# Editing an antibody against a bacterial DUF1844 domain-containing protein

Target: MEKHTTEPLDYPQVNFTNFVISLSTSALFQFGDFPEYEGGKAEKNLPAAKQTIDILDMLNEKTKGNLDQNEASLIQGVLYELKMRYVKEKV

Starting antibody Fv (heavy chain H: and light chain L:, each numbered sequentially; target residues carry no prefix): VH: EVKLVESGGGLVKPGGSLKLSCAASGFNTNLARMSWVRQTPEKRLEWVATIGLLALGVYSLDSVKGRFTFFRDNARNTLYLQMSSLRSEDTAMYFCSRDEPPPGLDYWGQGTLVTVSS VL: DVLMTQTPLSLPVGLGDQASISCRSSQSLLHEDIDIKLEWYLQKPGQSPKLLIYKDSNLQSGVPDRFSGSGSGTDFTLKISRVEAEDLGVYYCFQHYGYTSTFGGGTKLEIK

Modelled complex:
Amino acid sequence: MEKHTTEPLDYPQVNFTNFVISLSTSALFQFGDFPEYEGGKAEKNLPAAKQTIDILDMLNEKTKGNLDQNEASLIQGVLYELKMRYVKEKV
Amino acid sequence: EVKLVESGGGLVKPGGSLKLSCAASGFNTNLARMSWVRQTPEKRLEWVATIGLLALGVYSLDSVKGRFTFFRDNARNTLYLQMSSLRSEDTAMYFCSRDEPPPGLDYWGQGTLVTVSS
Amino acid sequence: DVLMTQTPLSLPVGLGDQASISCRSSQSLLHEDIDIKLEWYLQKPGQSPKLLIYKDSNLQSGVPDRFSGSGSGTDFTLKISRVEAEDLGVYYCFQHYGYTSTFGGGTKLEIK
Repeated sequence: MEKHTTEPLDYPQVNFTNFVISLSTSALFQFGDFPEYEGGKAEKNLPAAKQTIDILDMLNEKTKGNLDQNEASLIQGVLYELKMRYVKEKV
Repeated sequence: EVKLVESGGGLVKPGGSLKLSCAASGFNTNLARMSWVRQTPEKRLEWVATIGLLALGVYSLDSVKGRFTFFRDNARNTLYLQMSSLRSEDTAMYFCSRDEPPPGLDYWGQGTLVTVSS
Repeated sequence: DVLMTQTPLSLPVGLGDQASISCRSSQSLLHEDIDIKLEWYLQKPGQSPKLLIYKDSNLQSGVPDRFSGSGSGTDFTLKISRVEAEDLGVYYCFQHYGYTSTFGGGTKLEIK
């Protein structure tokens, strides 16, 4: 059975995984991958991207010992990718 | 059990197009870093591209930029490599691999052969 | 791009001999901002490449301890203490440099 929430439409469940994915999506916008709104231009905001990475670093540290294997693997993978992307964008 | 199966290779003329597939099982490709590596007829290995988990980064050889597009179909757990404007130097066996640093390219498919010839 | 140069290109050995394969990078893999690592792969005839060594010196699961990796910076070495028939094939070094990656040209290990 497909779930269509009654209201509001299809908000994601609140959990660690969805929060980390949400932050990674914010980083993509900050790297300039998508316009922030229809008709707008995608623009890089490297300081904001760095801040998002720092937030994820802080979350990874504060949650040490409290994540299951999938959660730990996810945030570490996201951090690896965003840090690599940040290095590329600085050059 | 992790398995990767490439398909879609074939013979194509210069300037032509092909779409390669990498069907994965045993893990979710959207939550993994995935790479394409090709092996030339001279047996040289050449990294072609990497797509990060959640598509957070996509990286490729300069020589394929603008000609090759890399993407996932999450519903099919399959990577695609859309090739266009193919050149003779693109002739190779194309492998997909899971790229987990560490340890690295830890699972490889069997490869699919692309031959670009007039 | 970082060029990886392997020597020798061909290495004939006798079974039970020690073998040593060198890989040199055009730039140091020691980097302030990126944790760049060197990997070694073996491709046996008719097979896909197989990871042997990662992070310069760590053995991948299932790899015999007669294999060892060493080196840092620009110079890296793969050693086999006692070559067995199953070790024959082409060895490749591989580096990740942030957002690009490069294989060495390969070293064919073969019976003399």

All structures and binding changes here come from a computational model that evaluates predicted interfaces, and none is measured.

## Step 1

What happens when a CDR-L3 tyrosine becomes asparagine, L:Y99->N?

Result: The edit is predicted to be highly damaging, and the starting design remains the current lead. The tyrosine lies against K88 and V91. With asparagine, the model cannot place the antibody reliably. Losing the broad ring may matter, but there are no dependable new contacts to examine.

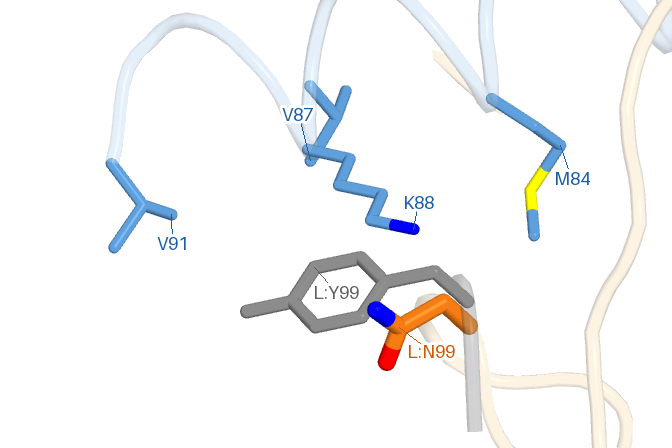
L:Y99->N near M84, V87, K88 and V91, with the old side chain gray, the new one orange and target residues blue. Dashes in these pictures mark polar contacts in a single prediction; the text goes by what most predictions agree on, which may be fewer bonds.

## Step 2

How does a smaller, polar side chain fare in CDR-H2, with H:L53->T?

Result: Predicted affinity rises, and this becomes the current lead. Leucine touches G77, V78 and E81, whereas threonine sits against L74 and G77.

CDR-H1 also gains contacts: the backbones of H:G26 and H:N28 hydrogen-bond to Q69 and N70 respectively, and H:L31 meets N70. Meanwhile H:L56 loses S24, L82 and its backbone hydrogen bond to R85. The smaller residue may let the antibody settle differently along the target helix.

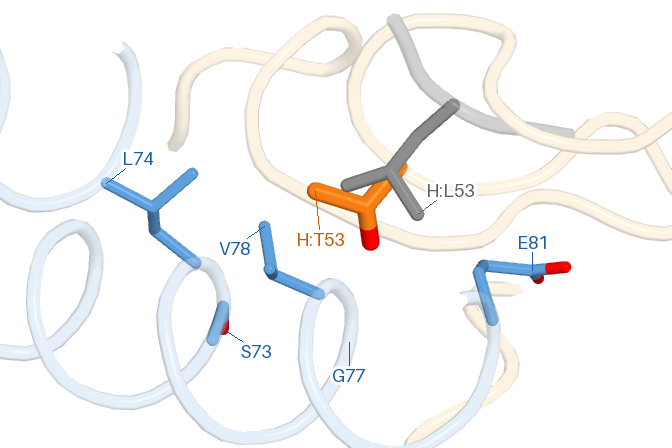
H:L53->T beside S73, L74, G77, V78 and E81.

## Step 3

What does an aromatic ring do in CDR-H3, with H:P102->Y?

Result: The edit is predicted to be tolerated, with no clear gain, and is not kept. Proline only grazes Q76, and so does tyrosine. The extra surface apparently finds little to bind.

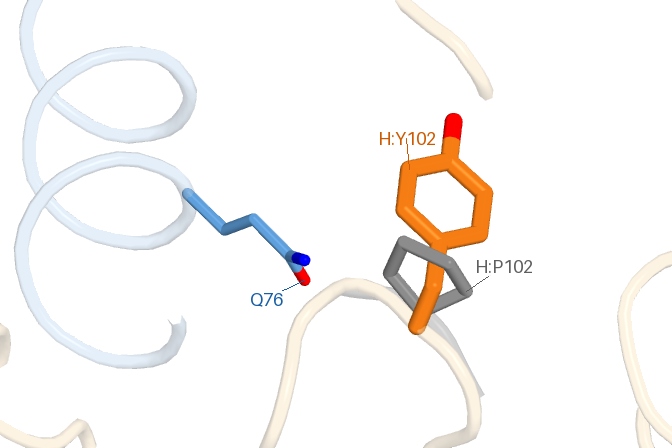
H:P102->Y near Q76.

## Step 4

How does a negative charge in CDR-L3 fare, with L:Y99->E?

Result: Predicted affinity is about unchanged, so the current lead stands. In that design, the tyrosine rests on M84 and hydrogen-bonds to its backbone. Glutamate instead forms a salt bridge with K88, which plausibly offsets the lost contacts.

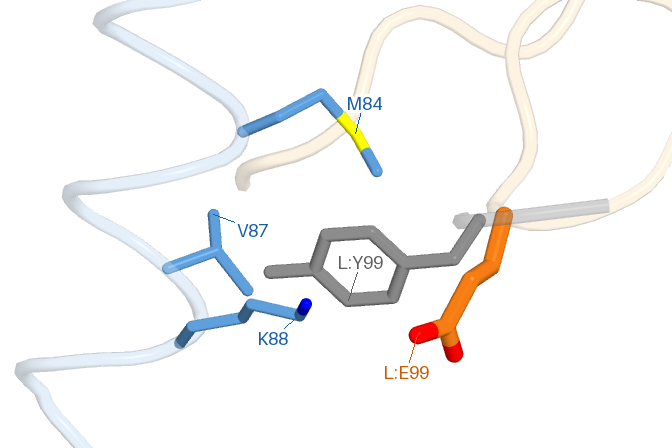
L:Y99->E with M84, V87 and K88.

## Step 5

What follows from giving a CDR-H2 glycine a side chain, H:G52->N?

Result: The modelled interaction gets much weaker, and the edit is dropped. Glycine hardly reaches E81, while asparagine presses against it and forms a hydrogen bond. However, H:L56 and H:Y59 lose their packing against E81, and L:D33 loses V87. The new bond seems to come at the cost of displacing established neighbours.

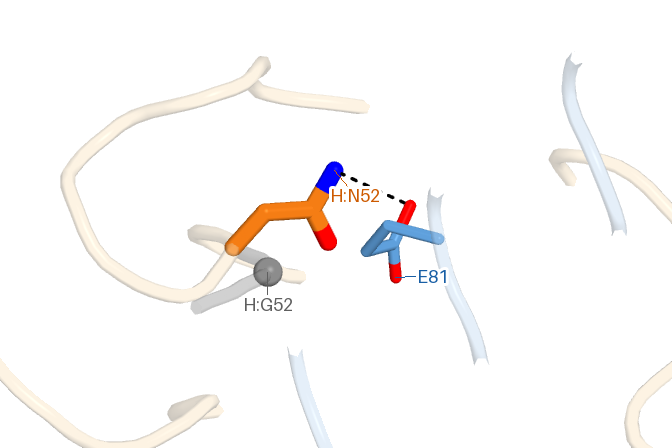
H:G52->N next to E81.

## Step 6

What happens when a CDR-H1 leucine becomes tyrosine, H:L31->Y?

Result: The design is predicted to bind more tightly and becomes the current lead. Both residues contact T17, N70 and L74, and both make a backbone-to-backbone hydrogen bond with L74. Since the partners are the same, the contacts alone do not explain the gain. The broader ring may cover this patch more fully.

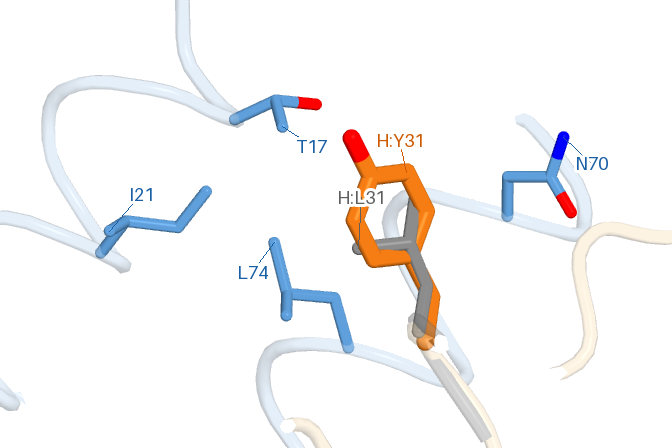
H:L31->Y among T17, I21, N70 and L74.

## Step 7

What is the effect of removing a hydroxyl in CDR-L3, with L:Y99->F?

Result: The design ranks about level with the current lead, which stays. Tyrosine now touches M84 and K88 and hydrogen-bonds to the M84 backbone. Phenylalanine cannot make that bond, but it keeps both partners and adds V87. The hydroxyl therefore appears dispensable.

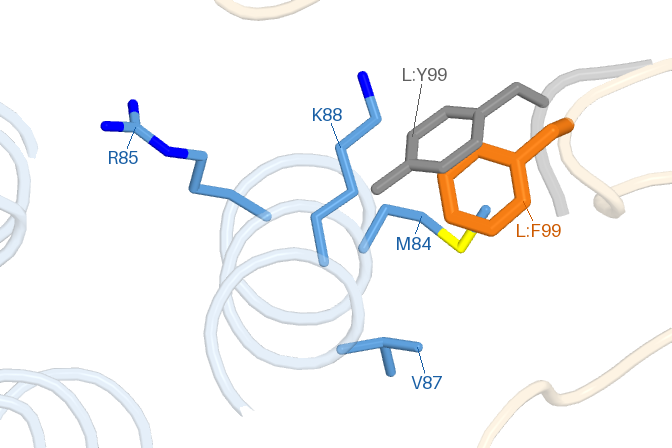
L:Y99->F with M84, R85, V87 and K88.

## Step 8

How does histidine compare with arginine in CDR-H1, with H:R33->H?

Result: Predicted affinity falls sharply, and arginine is retained. It lies against Y80 and forms a salt bridge with E81. Histidine touches G77, Y80 and E81, but offers E81 a hydrogen bond in place of the bridge. Being shorter and mostly uncharged at neutral pH, it is probably a poorer partner for the carboxylate, despite touching more residues.

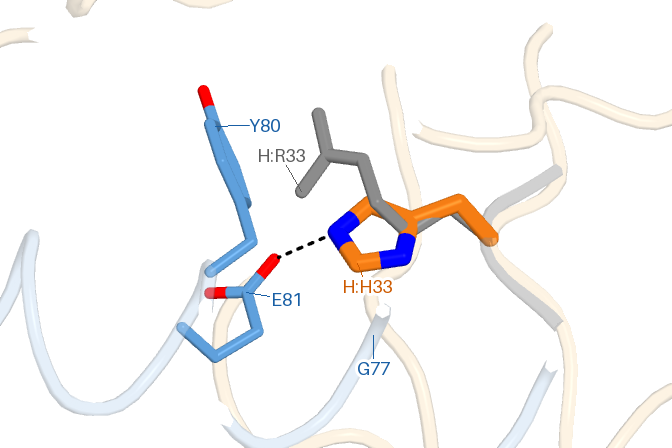
H:R33->H beside G77, Y80 and E81.

## Step 9

What does shrinking a CDR-L3 histidine do, with L:H96->S?

Result: The modelled interaction holds about steady, and the edit is not carried forward. Histidine has no consistent contact with the target, and serine merely brushes Y80. Elsewhere, L:I34 picks up K83 without evident benefit. The side chain at L:96 seems to contribute little.

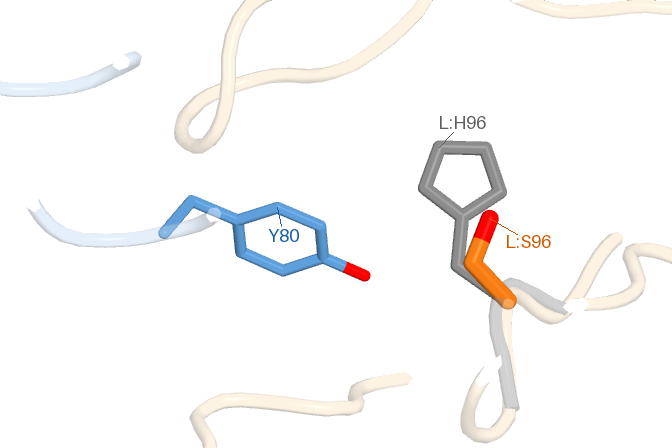
L:H96->S near Y80.

## Step 10

How does a larger ring fare in CDR-L3, with L:Y99->W?

Result: Tryptophan is predicted to be tolerated but no better, so tyrosine stays. The new ring keeps contact with M84 and adds V87, while giving up K88 and the hydrogen bond to the M84 backbone.

Glutamate, phenylalanine and tryptophan all roughly match tyrosine, so this position may mainly need enough reach to meet the target. The shorter asparagine fits that reading, although it was tried only in the starting design.

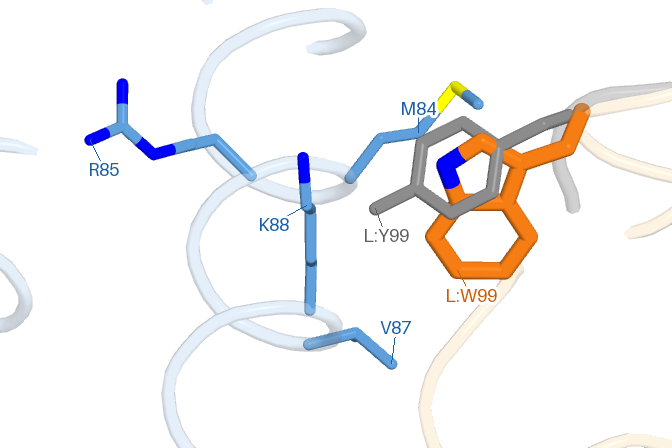
L:Y99->W with M84, R85, V87 and K88.

## Step 11

What happens when a CDR-H1 side chain is removed altogether, H:Y31->G?

Result: The design ranks far worse, and the current lead is unchanged. Tyrosine's contacts with T17, N70 and L74, including the backbone hydrogen bond, give way to faint touches on S73 and L74. Both H:G26 and H:R98 lose their hydrogen bonds to Q69, and H:Y59 loses its packing against E81.

With tyrosine ahead of leucine and glycine far behind tyrosine, bulk here seems to anchor the loop. Glycine's flexibility may add to the cost.

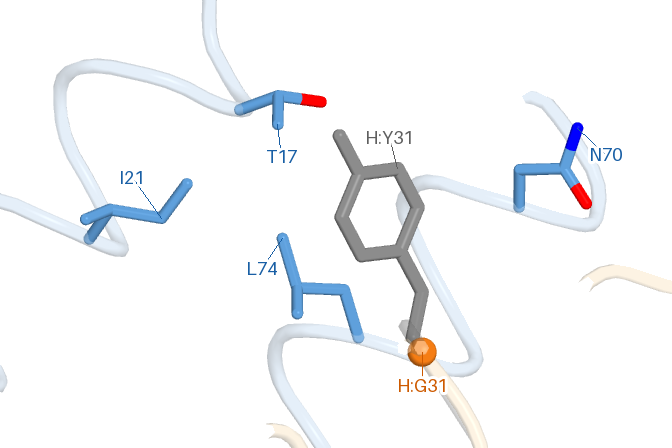
H:Y31->G among T17, I21, N70 and L74.

## Step 12

What comes of replacing a CDR-H3 glutamate with threonine, H:E100->T?

Result: Predicted affinity shows no real change, and glutamate remains. It touches and hydrogen-bonds to S73, whereas the shorter threonine makes no lasting target contact. The backbone of H:Y31 gains a hydrogen bond to S73, which may compensate.

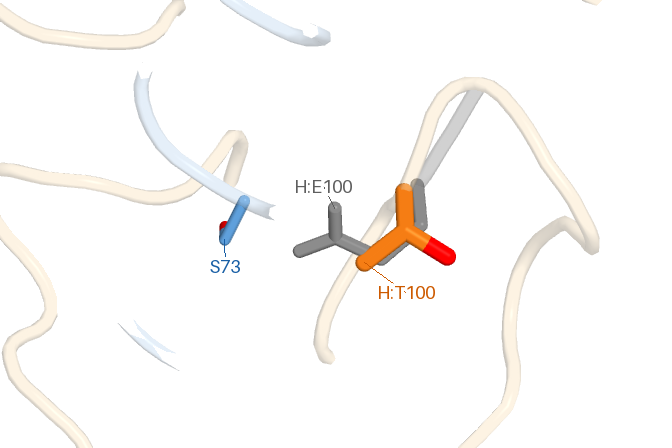
H:E100->T near S73.

## Step 13

How does a polar ring compare with isoleucine in CDR-L1, with L:I34->H?

Result: The design is predicted to bind more weakly and is set aside. Isoleucine nestles against the nonpolar M84 and V87, but histidine finds no stable partner.

Other contacts shift too. L:E32 takes over from L:D33 at V87, and hydrogen bonds appear from L:H96 to Y80 and from the H:Y31 backbone to S73. Those from H:R98 to Q69 and from L:Y99 to the M84 backbone disappear. The gains apparently do not repay these losses and the missing hydrophobic contact.

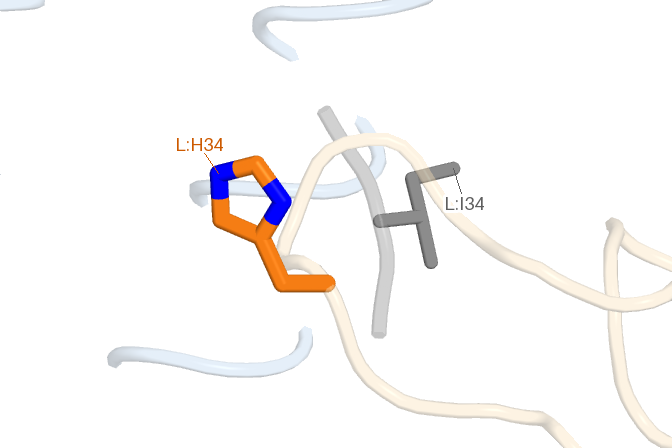
L:I34->H, with the old binder laid onto the new pose and no target residue close enough to be drawn.

## Step 14

What happens when a CDR-H2 glycine becomes tyrosine, H:G57->Y?

Result: The edit is predicted to be severely damaging, so glycine stays. Glycine only skims E81. Tyrosine leans against it, while H:Y59 loses its own packing there. The ring may crowd its neighbour, or the loop may need a backbone shape that glycine adopts more easily.

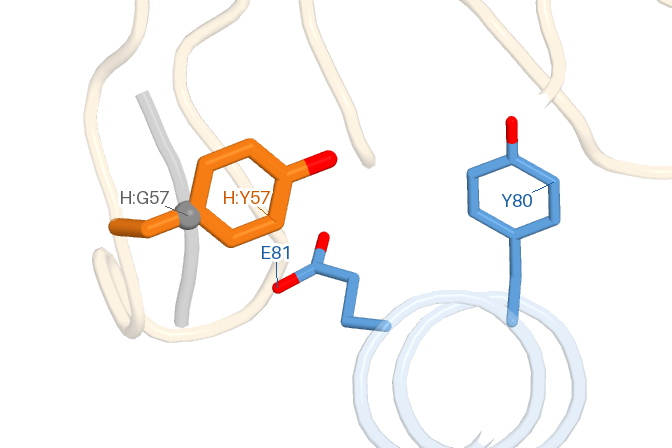
H:G57->Y near Y80 and E81.

## Step 15

How does a compact, branched side chain fare in CDR-H2, with H:G52->T?

Result: The modelled interaction gets weaker, and the current lead stands. Threonine makes firm contact with E81, which glycine scarcely touches, and no other contact is lost. The contacts do not explain the decline, but asparagine also ranks below glycine here. Together they suggest little room for a side chain beside E81.

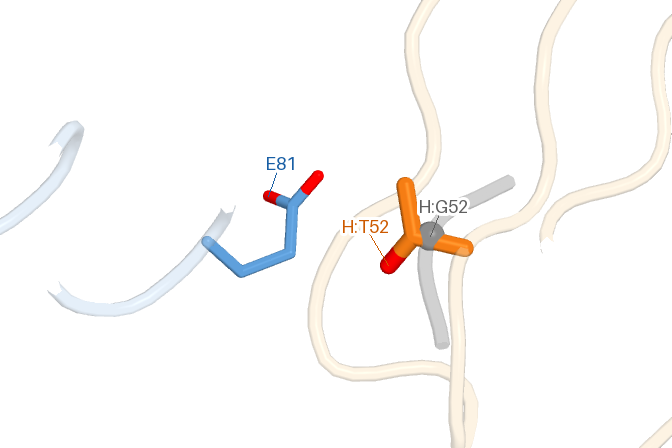
H:G52->T next to E81.

## Step 16

What does a nonpolar residue do in place of a CDR-H1 asparagine, with H:N28->I?

Result: The edit is predicted to be advantageous and becomes the current lead. The hydrogen bond to N70 survives, as it comes from the binder's backbone, and isoleucine adds packing against that residue. This seems to outweigh H:Y31 losing N70 and H:P101 losing Y80. Even a polar target residue can offer useful surface to a nonpolar side chain.

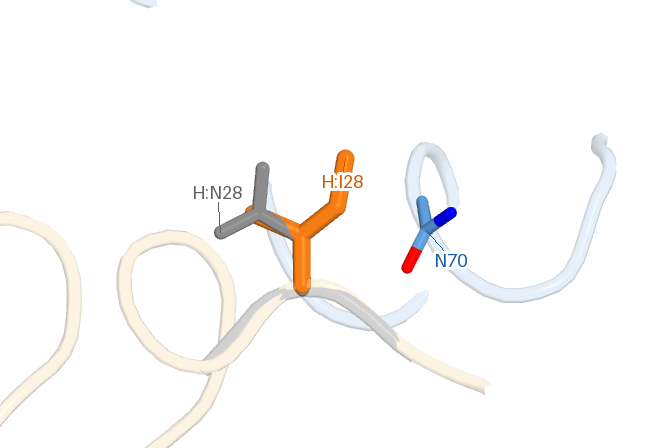
H:N28->I against N70.

## What the predictions favor

The best design carries H:L53->T, H:L31->Y and H:N28->I. It ranks far better than the start, and its interface is predicted with confidence.

Final sequences: VH: EVKLVESGGGLVKPGGSLKLSCAASGFITNYARMSWVRQTPEKRLEWVATIGTLALGVYSLDSVKGRFTFFRDNARNTLYLQMSSLRSEDTAMYFCSRDEPPPGLDYWGQGTLVTVSS VL: DVLMTQTPLSLPVGLGDQASISCRSSQSLLHEDIDIKLEWYLQKPGQSPKLLIYKDSNLQSGVPDRFSGSGSGTDFTLKISRVEAEDLGVYYCFQHYGYTSTFGGGTKLEIK

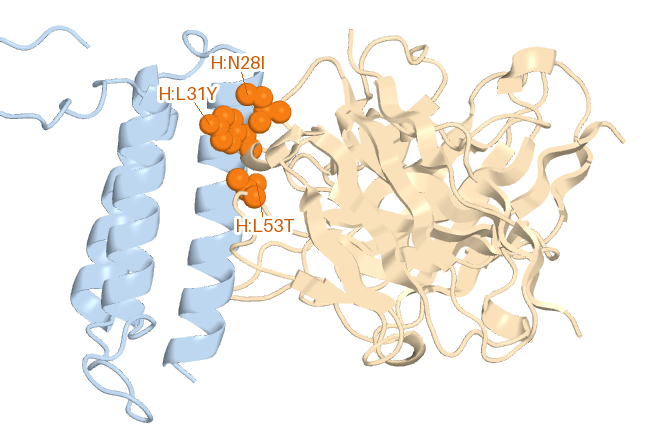
The whole final complex, with the target pale blue, the binder pale orange and side chains that differ from the start as orange spheres.

Around T17, N70 and L74, the predictions favor a large aromatic side chain at H:31 and a nonpolar one at H:28, with the smaller threonine at H:53 beside L74 and G77. Hydrogen bonds from H:G26 and H:R98 to Q69 accompany these contacts. The leucines H:L54 and H:L56 between them cover I21, L28, L74 and V78, although neither was varied.

At E81, the model prefers the long, positive H:R33, with H:Y59 alongside and glycines at H:52 and H:57. Farther along, M84 and V87 favor a hydrophobic residue at L:34. L:99 accepts any of the three large aromatics, or a glutamate that pairs with K88. The edits tried at H:100, H:102 and L:96 make little predicted difference.

The predictions argue against stripping the side chain from H:31, giving up the H:R33 salt bridge, placing histidine at L:34 or, in the starting design at least, asparagine at L:99. They also disfavor filling the glycine positions near E81, even when doing so adds a contact.